# A nanobody against a Rhodobium HxlR-type helix-turn-helix protein

The starting design was a 112-residue nanobody (VHH) that sat against its target using both its CDR loops and one face of its framework. The target was an HTH hxlR-type domain-containing protein from Rhodobium, possibly just one domain of it. Every structure and binding effect described here was predicted by computer, and none was measured.

Target: MHCNCPVTTTLEILGGRWKPIILYCLQDGPVRFNALKRMIPGITQRMLTLSLRELETDGLILRHVREVVPPHVDYAMSPLGDSLRPVLHAMNEWGAYYRTQTTPQKARSDAA

Starting nanobody: EVQLVESGGGLVQAGGSLRLSCVASGITLKYYSMAWYRQPPGNERDWVATIGADNTYMADSVKGRFTVSRDNAKNTLYLQMNSLEPEDTATYYCWDYTKFIWGQGTLVTVSS

Modelled complex:
């Protein structure tokens, strides 16, 4: 992709199905790996691991190994990740709006 | 070992002001990104503000009313809260991105 507009950068960073969803799940503070997996229906461990690695590489999240028994890994928004919160909120708001435009009775008509 | 201790909470009338403090030990705040979160009674923890190296970020709900700052000489993070509303009632926590730790929290109650 070779467009110089900043939207291109945003799409590259947030590209794919899982990254915005993962970031949205981290909005309330740190979350351990297994909790993230449970919070995101349909994500596999491999997909979550890859997405988290890419988000960390891009500086959007932080990874921390807890020295507890049993040891576990927590993830949290980085300061740069926190600057994305208005974008994530806008995505969520528009998605909610879109659902009201595309899920009237025509989308699914129950037998009743 | 890193420890964060919040203080400055209390009971205040709507429209009033409070200044919360978070005193850090075991880290030098000058070089660290920090955040404020709050947990309203019976609700999830919400992000309030982030102070990074160069920038601050504020939740929309507190923009224009709250400011975040630090005093490097006292190794202290501050949250100045003005024009307080009953919806600001919560336990307020400081958060350290590097060590993934919370403070103990300080309760703010805003009465109508």
């Amino acid at each position: 992709m070779h467009c110089n507009c900043p939207v291109t950068t945003t799409l590259e960073i947030l590209g794919g199905r899982w990254k915005p969803i993962i970031l949205y799940c981290l909005q309330d503070g740190p979350v351990r790996f297994n909790a993230l997996k449970r919070m995101i229906p349909g994500i596999t461990q491999r997909m979550l691991t890859l997405s988290l690695r890419e988000l960390e590489t891009d500086g959007l999240i932080l990874r921390h190994v807890r020295e507890v028994v049993p040891p576990h890994v927590d993830y949290a928004m980085s300061p740069l990740g926190d600057s994305l919160r208005p974008v994530l909120h806008a995505m969520n708001e528009w998605g909610a709006y879109y659902r009201t435009q595309t899920t009237p009775q025509k989308a699914r008509s129950d037998a009743a | 070992e890193v420890q964060l201790v919040e203080s400055g909470g209390g009971l205040v009338q709507a429209g009033g002001s409070l200044r919360l403090s978070c005193v850090a030990s075991g880290i030098t705040l000058k070089y660290y990104s920090m955040a404020w979160y709050r947990q309203p009674p019976g609700n999830e923890r919400d992000w309030v503000a982030t102070i990074g190296a160069d920038n601050t970020y504020m939740a929309d709900s507190v923009k224009g009313r709250f400011t975040v700052s630090r005093d490097n000489a006292k190794n202290t993070l501050y949250l100045q809260m003005n024009s307080l509303e009953p919806e600001d009632t919560a336990t307020y926590y400081c958060w350290d991105y590097t060590k993934f730790i919370w403070g103990q929290g300080t309760l703010v109650t805003v009465s109508s």

Numbering is sequential along each chain and follows no antibody scheme. The nanobody's CDR3 lay across the target's strands and adjoining loops, with Y97 reaching the start of a helix. Its S33 in CDR1 and T50 in CDR2 met target P79, while Y57 rested on target S83. From the framework, Y37, W47 and W102 covered target D28 to P30, D82 and R85.

All mutations were in the nanobody. Each mutant was compared with the parent sequence, meaning the best design up to that point.

## The CDRs around target P79

Y97->W was predicted to destabilize the complex severely. The tyrosine had nestled against target L62, M77, S78 and P79 and hydrogen-bonded to target D82, whereas the mutant could not be placed with confidence. Tryptophan is aromatic too, but it is bulkier and lacks the hydroxyl, so it probably could not combine that fit with that bond.

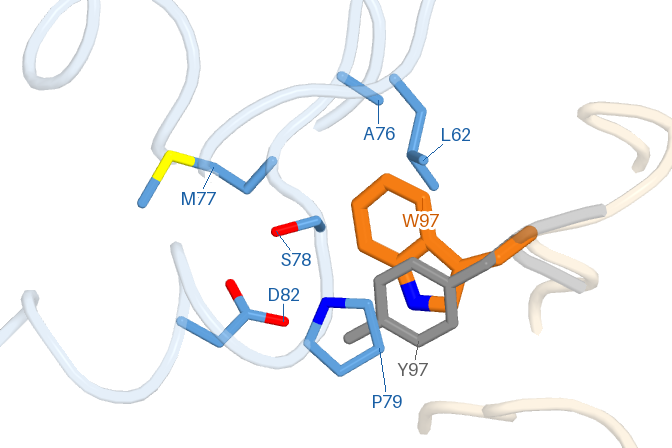
Y97->W laid onto the parent's pose, with the old side chain in gray, the new one in orange and target L62, A76, M77, S78, P79 and D82 in blue. The close-ups each come from a single predicted structure, whose polar contacts are dashed; the text goes by what most predictions agree on, which may be fewer bonds.

With S33->T/Y57->W, computed binding went far down. S33 had touched target P79 and Y57 target S83, but no reliable pose remained. Both replacements add bulk, and crowding is conceivable, though neither could be blamed individually.

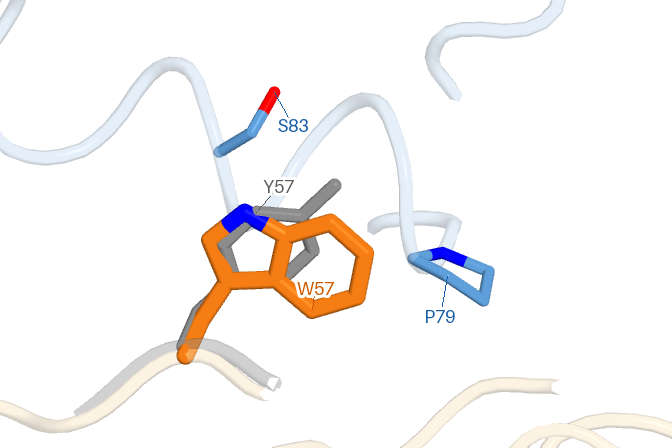
Y57->W laid onto the parent's pose, near target P79 and S83.

S33->T/Y57->D made the modelled interaction much weaker. Again there was no dependable pose to show what became of the P79 and S83 contacts. An aspartate at 57 would put negative charge near target D82, but S33->T was common to both double mutants and could also have been responsible.

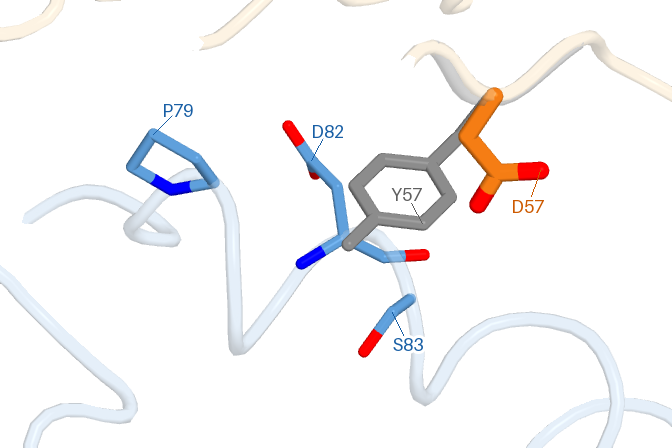
Y57->D laid onto the parent's pose, near target P79, D82 and S83.

S33->R was predicted to stabilize the complex, and this mutant became the parent sequence. Like the serine, the arginine lay against target P79, and it formed no salt bridge. Its long aliphatic stem may have covered the proline ring better. Position 33 evidently had room for a larger side chain, at least a flexible one.

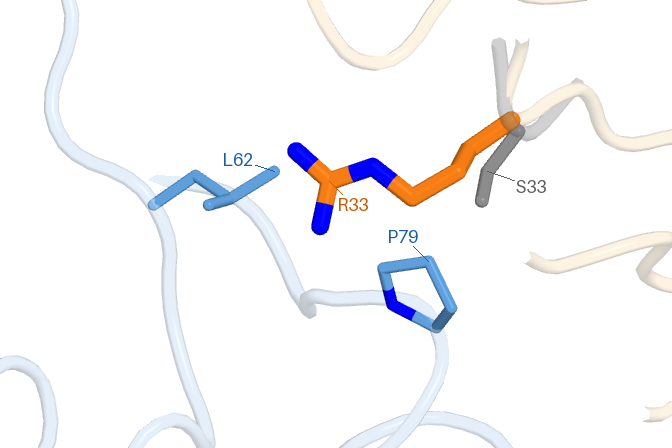
S33->R beside target L62 and P79.

## CDR3 along the target's strands, with changes in CDR1 and CDR2

Computed binding dropped sharply for F100->W. The phenylalanine had been seated among target P30, L62, H64, D74, Y75 and A76, with a backbone hydrogen bond to target R66. The mutant had no trustworthy pose. A site that suits a single nonpolar ring may have been too tight for an indole.

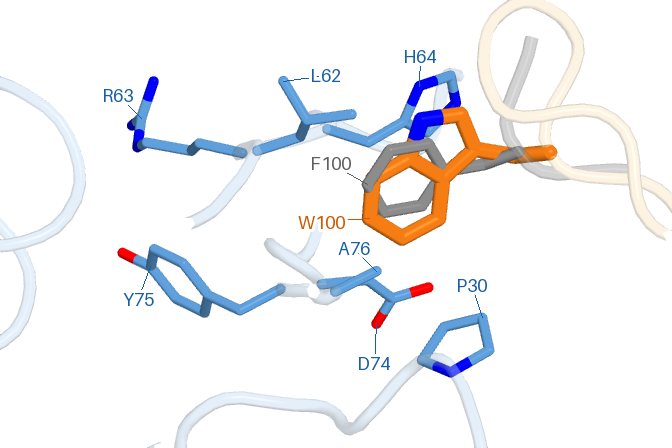
F100->W among target P30, L62, H64, D74, Y75 and A76.

The modelled interaction also became much weaker with T28->L/K99->N. Position 28 in CDR1 made no lasting contact before or after, and position 99 in CDR3 only grazed target H64 and R66 as either lysine or asparagine. These contacts did not explain the loss.

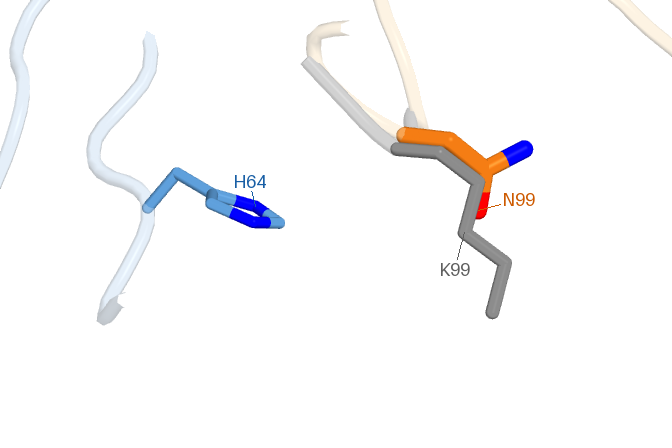
K99->N near target H64.

M58->Y/T98->S left computed binding about the same, and the parent was kept. Position 58 in CDR2 stayed clear of the target, and serine at 98 brushed target H64 as lightly as threonine had. Neither side chain appeared to contribute much to the interface.

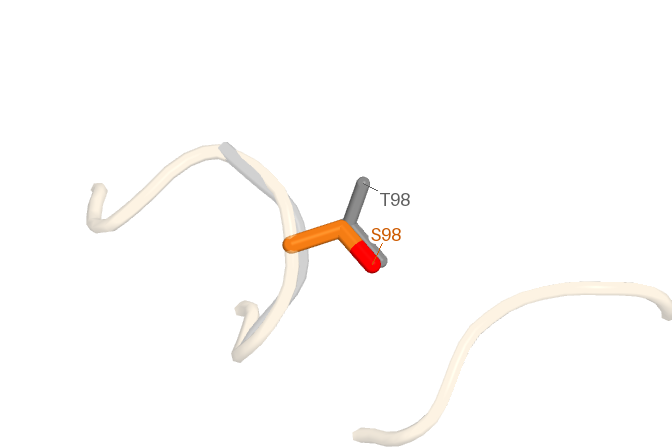
T98->S, with no target residue close enough to be drawn.

Y57->M/Y97->N was predicted to destabilize the complex greatly. Y57 had rested on target S83, and Y97 had spanned target L62 to D82, but the mutant's placement was uncertain. Asparagine can form hydrogen bonds, yet it has neither the reach nor the flat surface of tyrosine. That made position 97 a plausible cause, although the methionine's share was unknown.

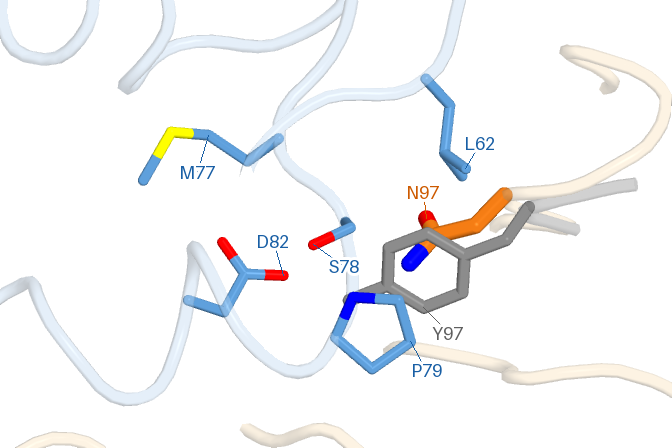
Y97->N laid onto the parent's pose, by target L62, M77, S78, P79 and D82.

## CDR2 and the target helix

G52->H sent computed binding steeply down. The glycine had made no stable contact, while the histidine pressed against target P79, and nanobody R33 picked up target L62. The added contacts thus came with a poorer prediction. Glycine allows backbone shapes and close approaches that other residues do not, and CDR2 may have depended on one of these.

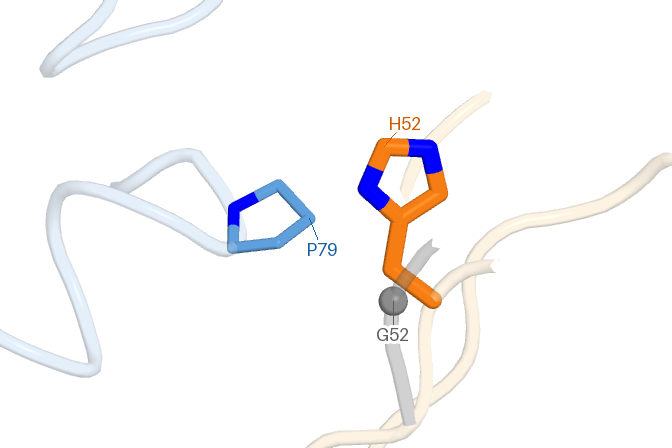
G52->H next to target P79.

The modelled interaction got stronger with N55->I/Y57->L, and both mutations joined R33 in the parent sequence. N55 had been out of regular contact, whereas isoleucine lightly touched target P79 and S83. Leucine at 57 kept the tyrosine's contact with S83 and added target D82. Compact aliphatic side chains may have fitted this helix surface more closely, though the pair did not show which change mattered.

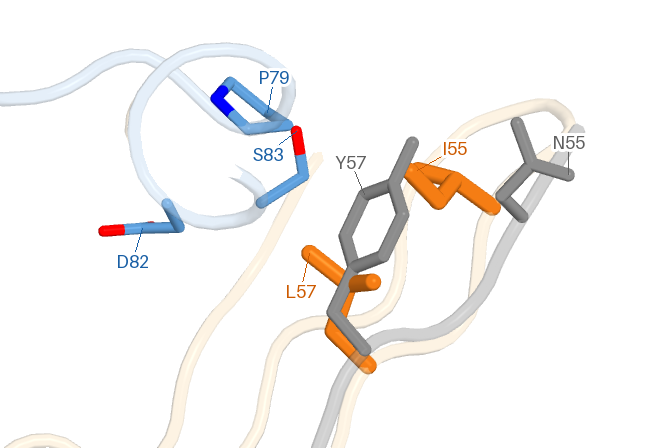
N55->I/Y57->L against target P79, D82 and S83.

G52->D was predicted to cause a large destabilization. Where the glycine had had no partner, the aspartate formed a salt bridge with target R99, but the nanobody shifted its pose. The ion pair apparently did not make up for leaving the earlier arrangement. Two chemically different replacements now suggested that position 52 was better off without a side chain.

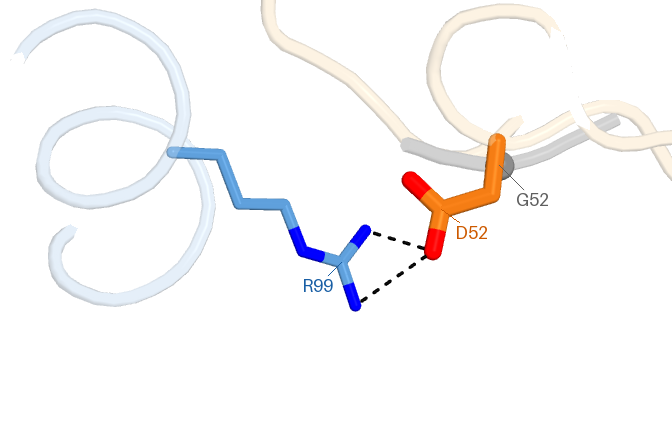
G52->D and target R99, with the parent nanobody laid onto the new pose.

## CDR3 and CDR2 at the center and rim

K99->N on its own made no appreciable difference to computed binding and was not adopted. The lysine had skimmed target H64, and the asparagine skimmed H64 and R66. This cast suspicion on T28->L in the earlier double mutant, but only indirectly, since the parent had changed and T28->L was never tried alone.

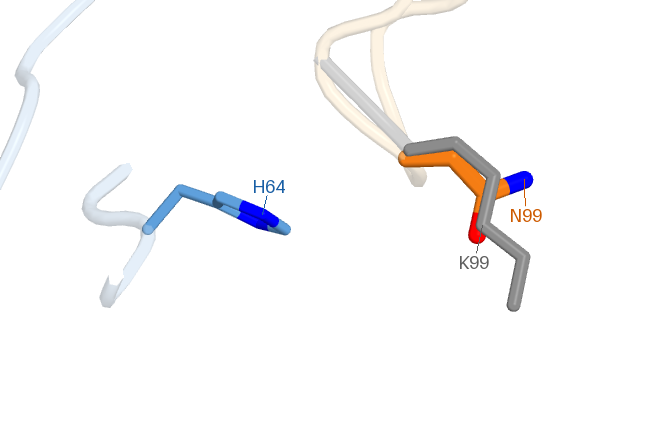
K99->N alone, near target H64.

Y97->G weakened the modelled interaction drastically. Glycine has nothing to lay against target L62, M77, S78 and P79 or to bond with D82, and no convincing pose emerged. Since both enlarging and removing the side chain were costly, the tyrosine's particular size and hydroxyl seemed to matter.

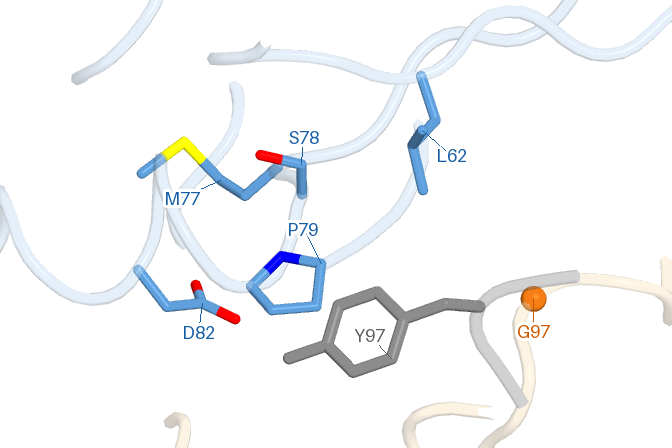
Y97->G laid onto the parent's pose, by target L62, M77, S78, P79 and D82.

For I55->V, predicted stability was essentially unchanged, so isoleucine stayed. The shorter valine lost the faint contacts with target P79 and S83 at no evident cost. This hinted that L57 had supplied more of the earlier gain, although valine might simply have preserved some other benefit of isoleucine.

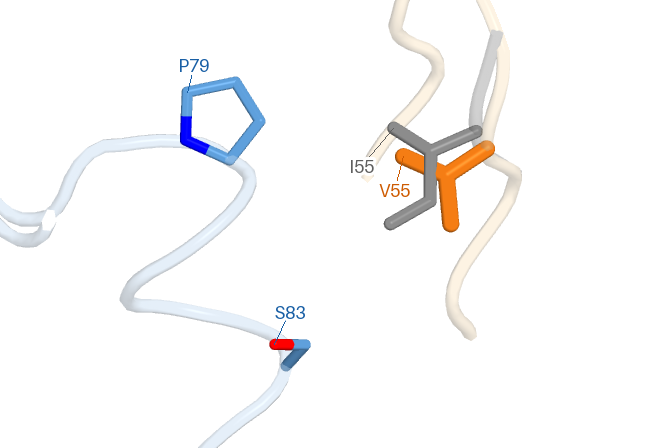
I55->V near target P79 and S83.

Computed binding fell a long way with T50->N/Y97->I. Both original residues had touched target P79 and hydrogen-bonded to D82, and the mutant had no well-defined pose. Isoleucine cannot make that side-chain bond, and asparagine would offer it in a different geometry. The loss fitted the other results at 97, so it said little about position 50 alone.

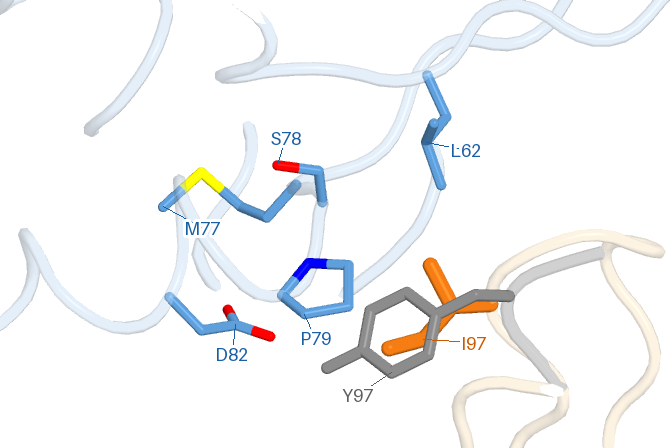
Y97->I laid onto the parent's pose, by target L62, M77, S78, P79 and D82.

## CDR1 positions 31 and 29

Y31->D raised computed binding and was carried into the parent sequence. Neither tyrosine nor aspartate made a persistent contact with the target, so direct contacts could not account for the gain. A change in loop shape or longer-range electrostatics was possible, but speculative.

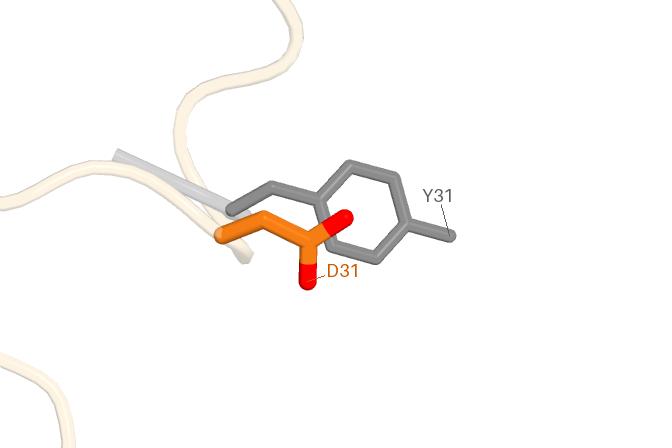
Y31->D, with no target residue close enough to be drawn.

L29->V left the modelled interaction roughly where it was, and leucine was retained. Neither residue engaged the target consistently, and the loop seemed to tolerate the smaller hydrophobic side chain.

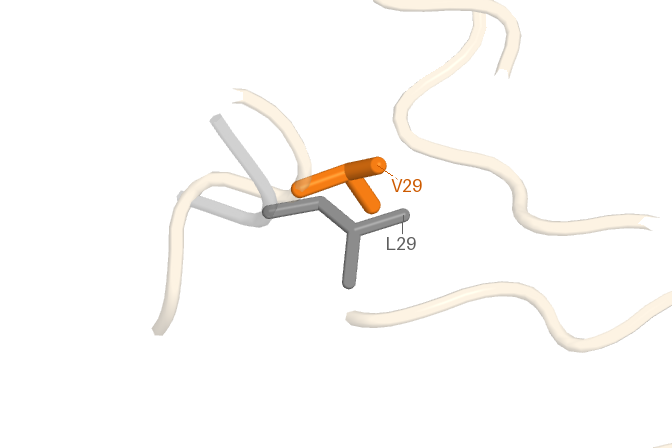
L29->V, with no target residue near enough to be shown.

## The resulting complex

The best design overall carried Y31->D/S33->R/N55->I/Y57->L. It was predicted to form a much more stable complex than the starting design, and its interface was modelled with confidence. R33 now lay against target L62 as well as P79, and L57 against D82 and S83, while the main CDR3 and framework contacts were preserved.

Final nanobody: EVQLVESGGGLVQAGGSLRLSCVASGITLKDYRMAWYRQPPGNERDWVATIGADITLMADSVKGRFTVSRDNAKNTLYLQMNSLEPEDTATYYCWDYTKFIWGQGTLVTVSS

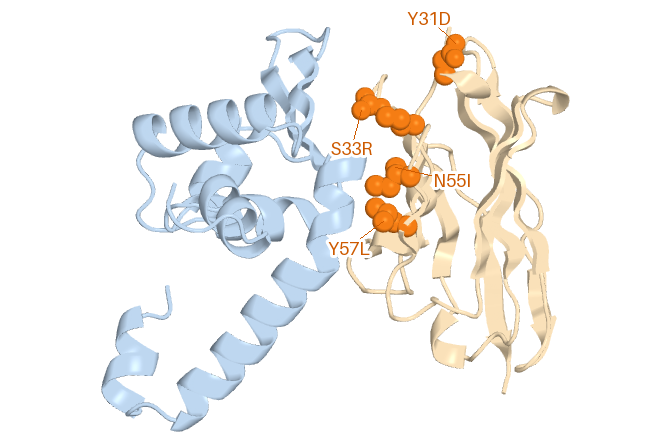
The whole final complex, with the target in pale blue, the nanobody in pale orange and the side chains that differ from the start as orange spheres.

## What this target wants from a binder

The predictions favored keeping two aromatic anchors in CDR3. Tyrosine at 97 covered the target's L62 and M77 to P79 patch while bonding to D82. Phenylalanine at 100 sat between target P30 and the strands, where tryptophan, the only alternative tried, was strongly disfavored.

Around these, the predictions favored a long, flexible arginine at 33 over target P79 and L62, and leucine at 57 against the helix, paired with isoleucine or valine at 55. Aspartate at 31 also helped in the models, for no visible reason. Positions 29, 58, 98 and 99 tolerated the changes tried, in at least one background.

Nanobody T50 and Y37 supplied hydrogen bonds to target D82 and R85 respectively, W47 lay against those same residues, and W95 and W102 covered target P30. None of these was varied alone. Nanobody E44 and D46 remained close to the like-charged target D28, a possible liability that went untested.

The predictions argued most clearly against replacing Y97, enlarging F100 or adding a side chain at G52, even one that gained a contact or a salt bridge.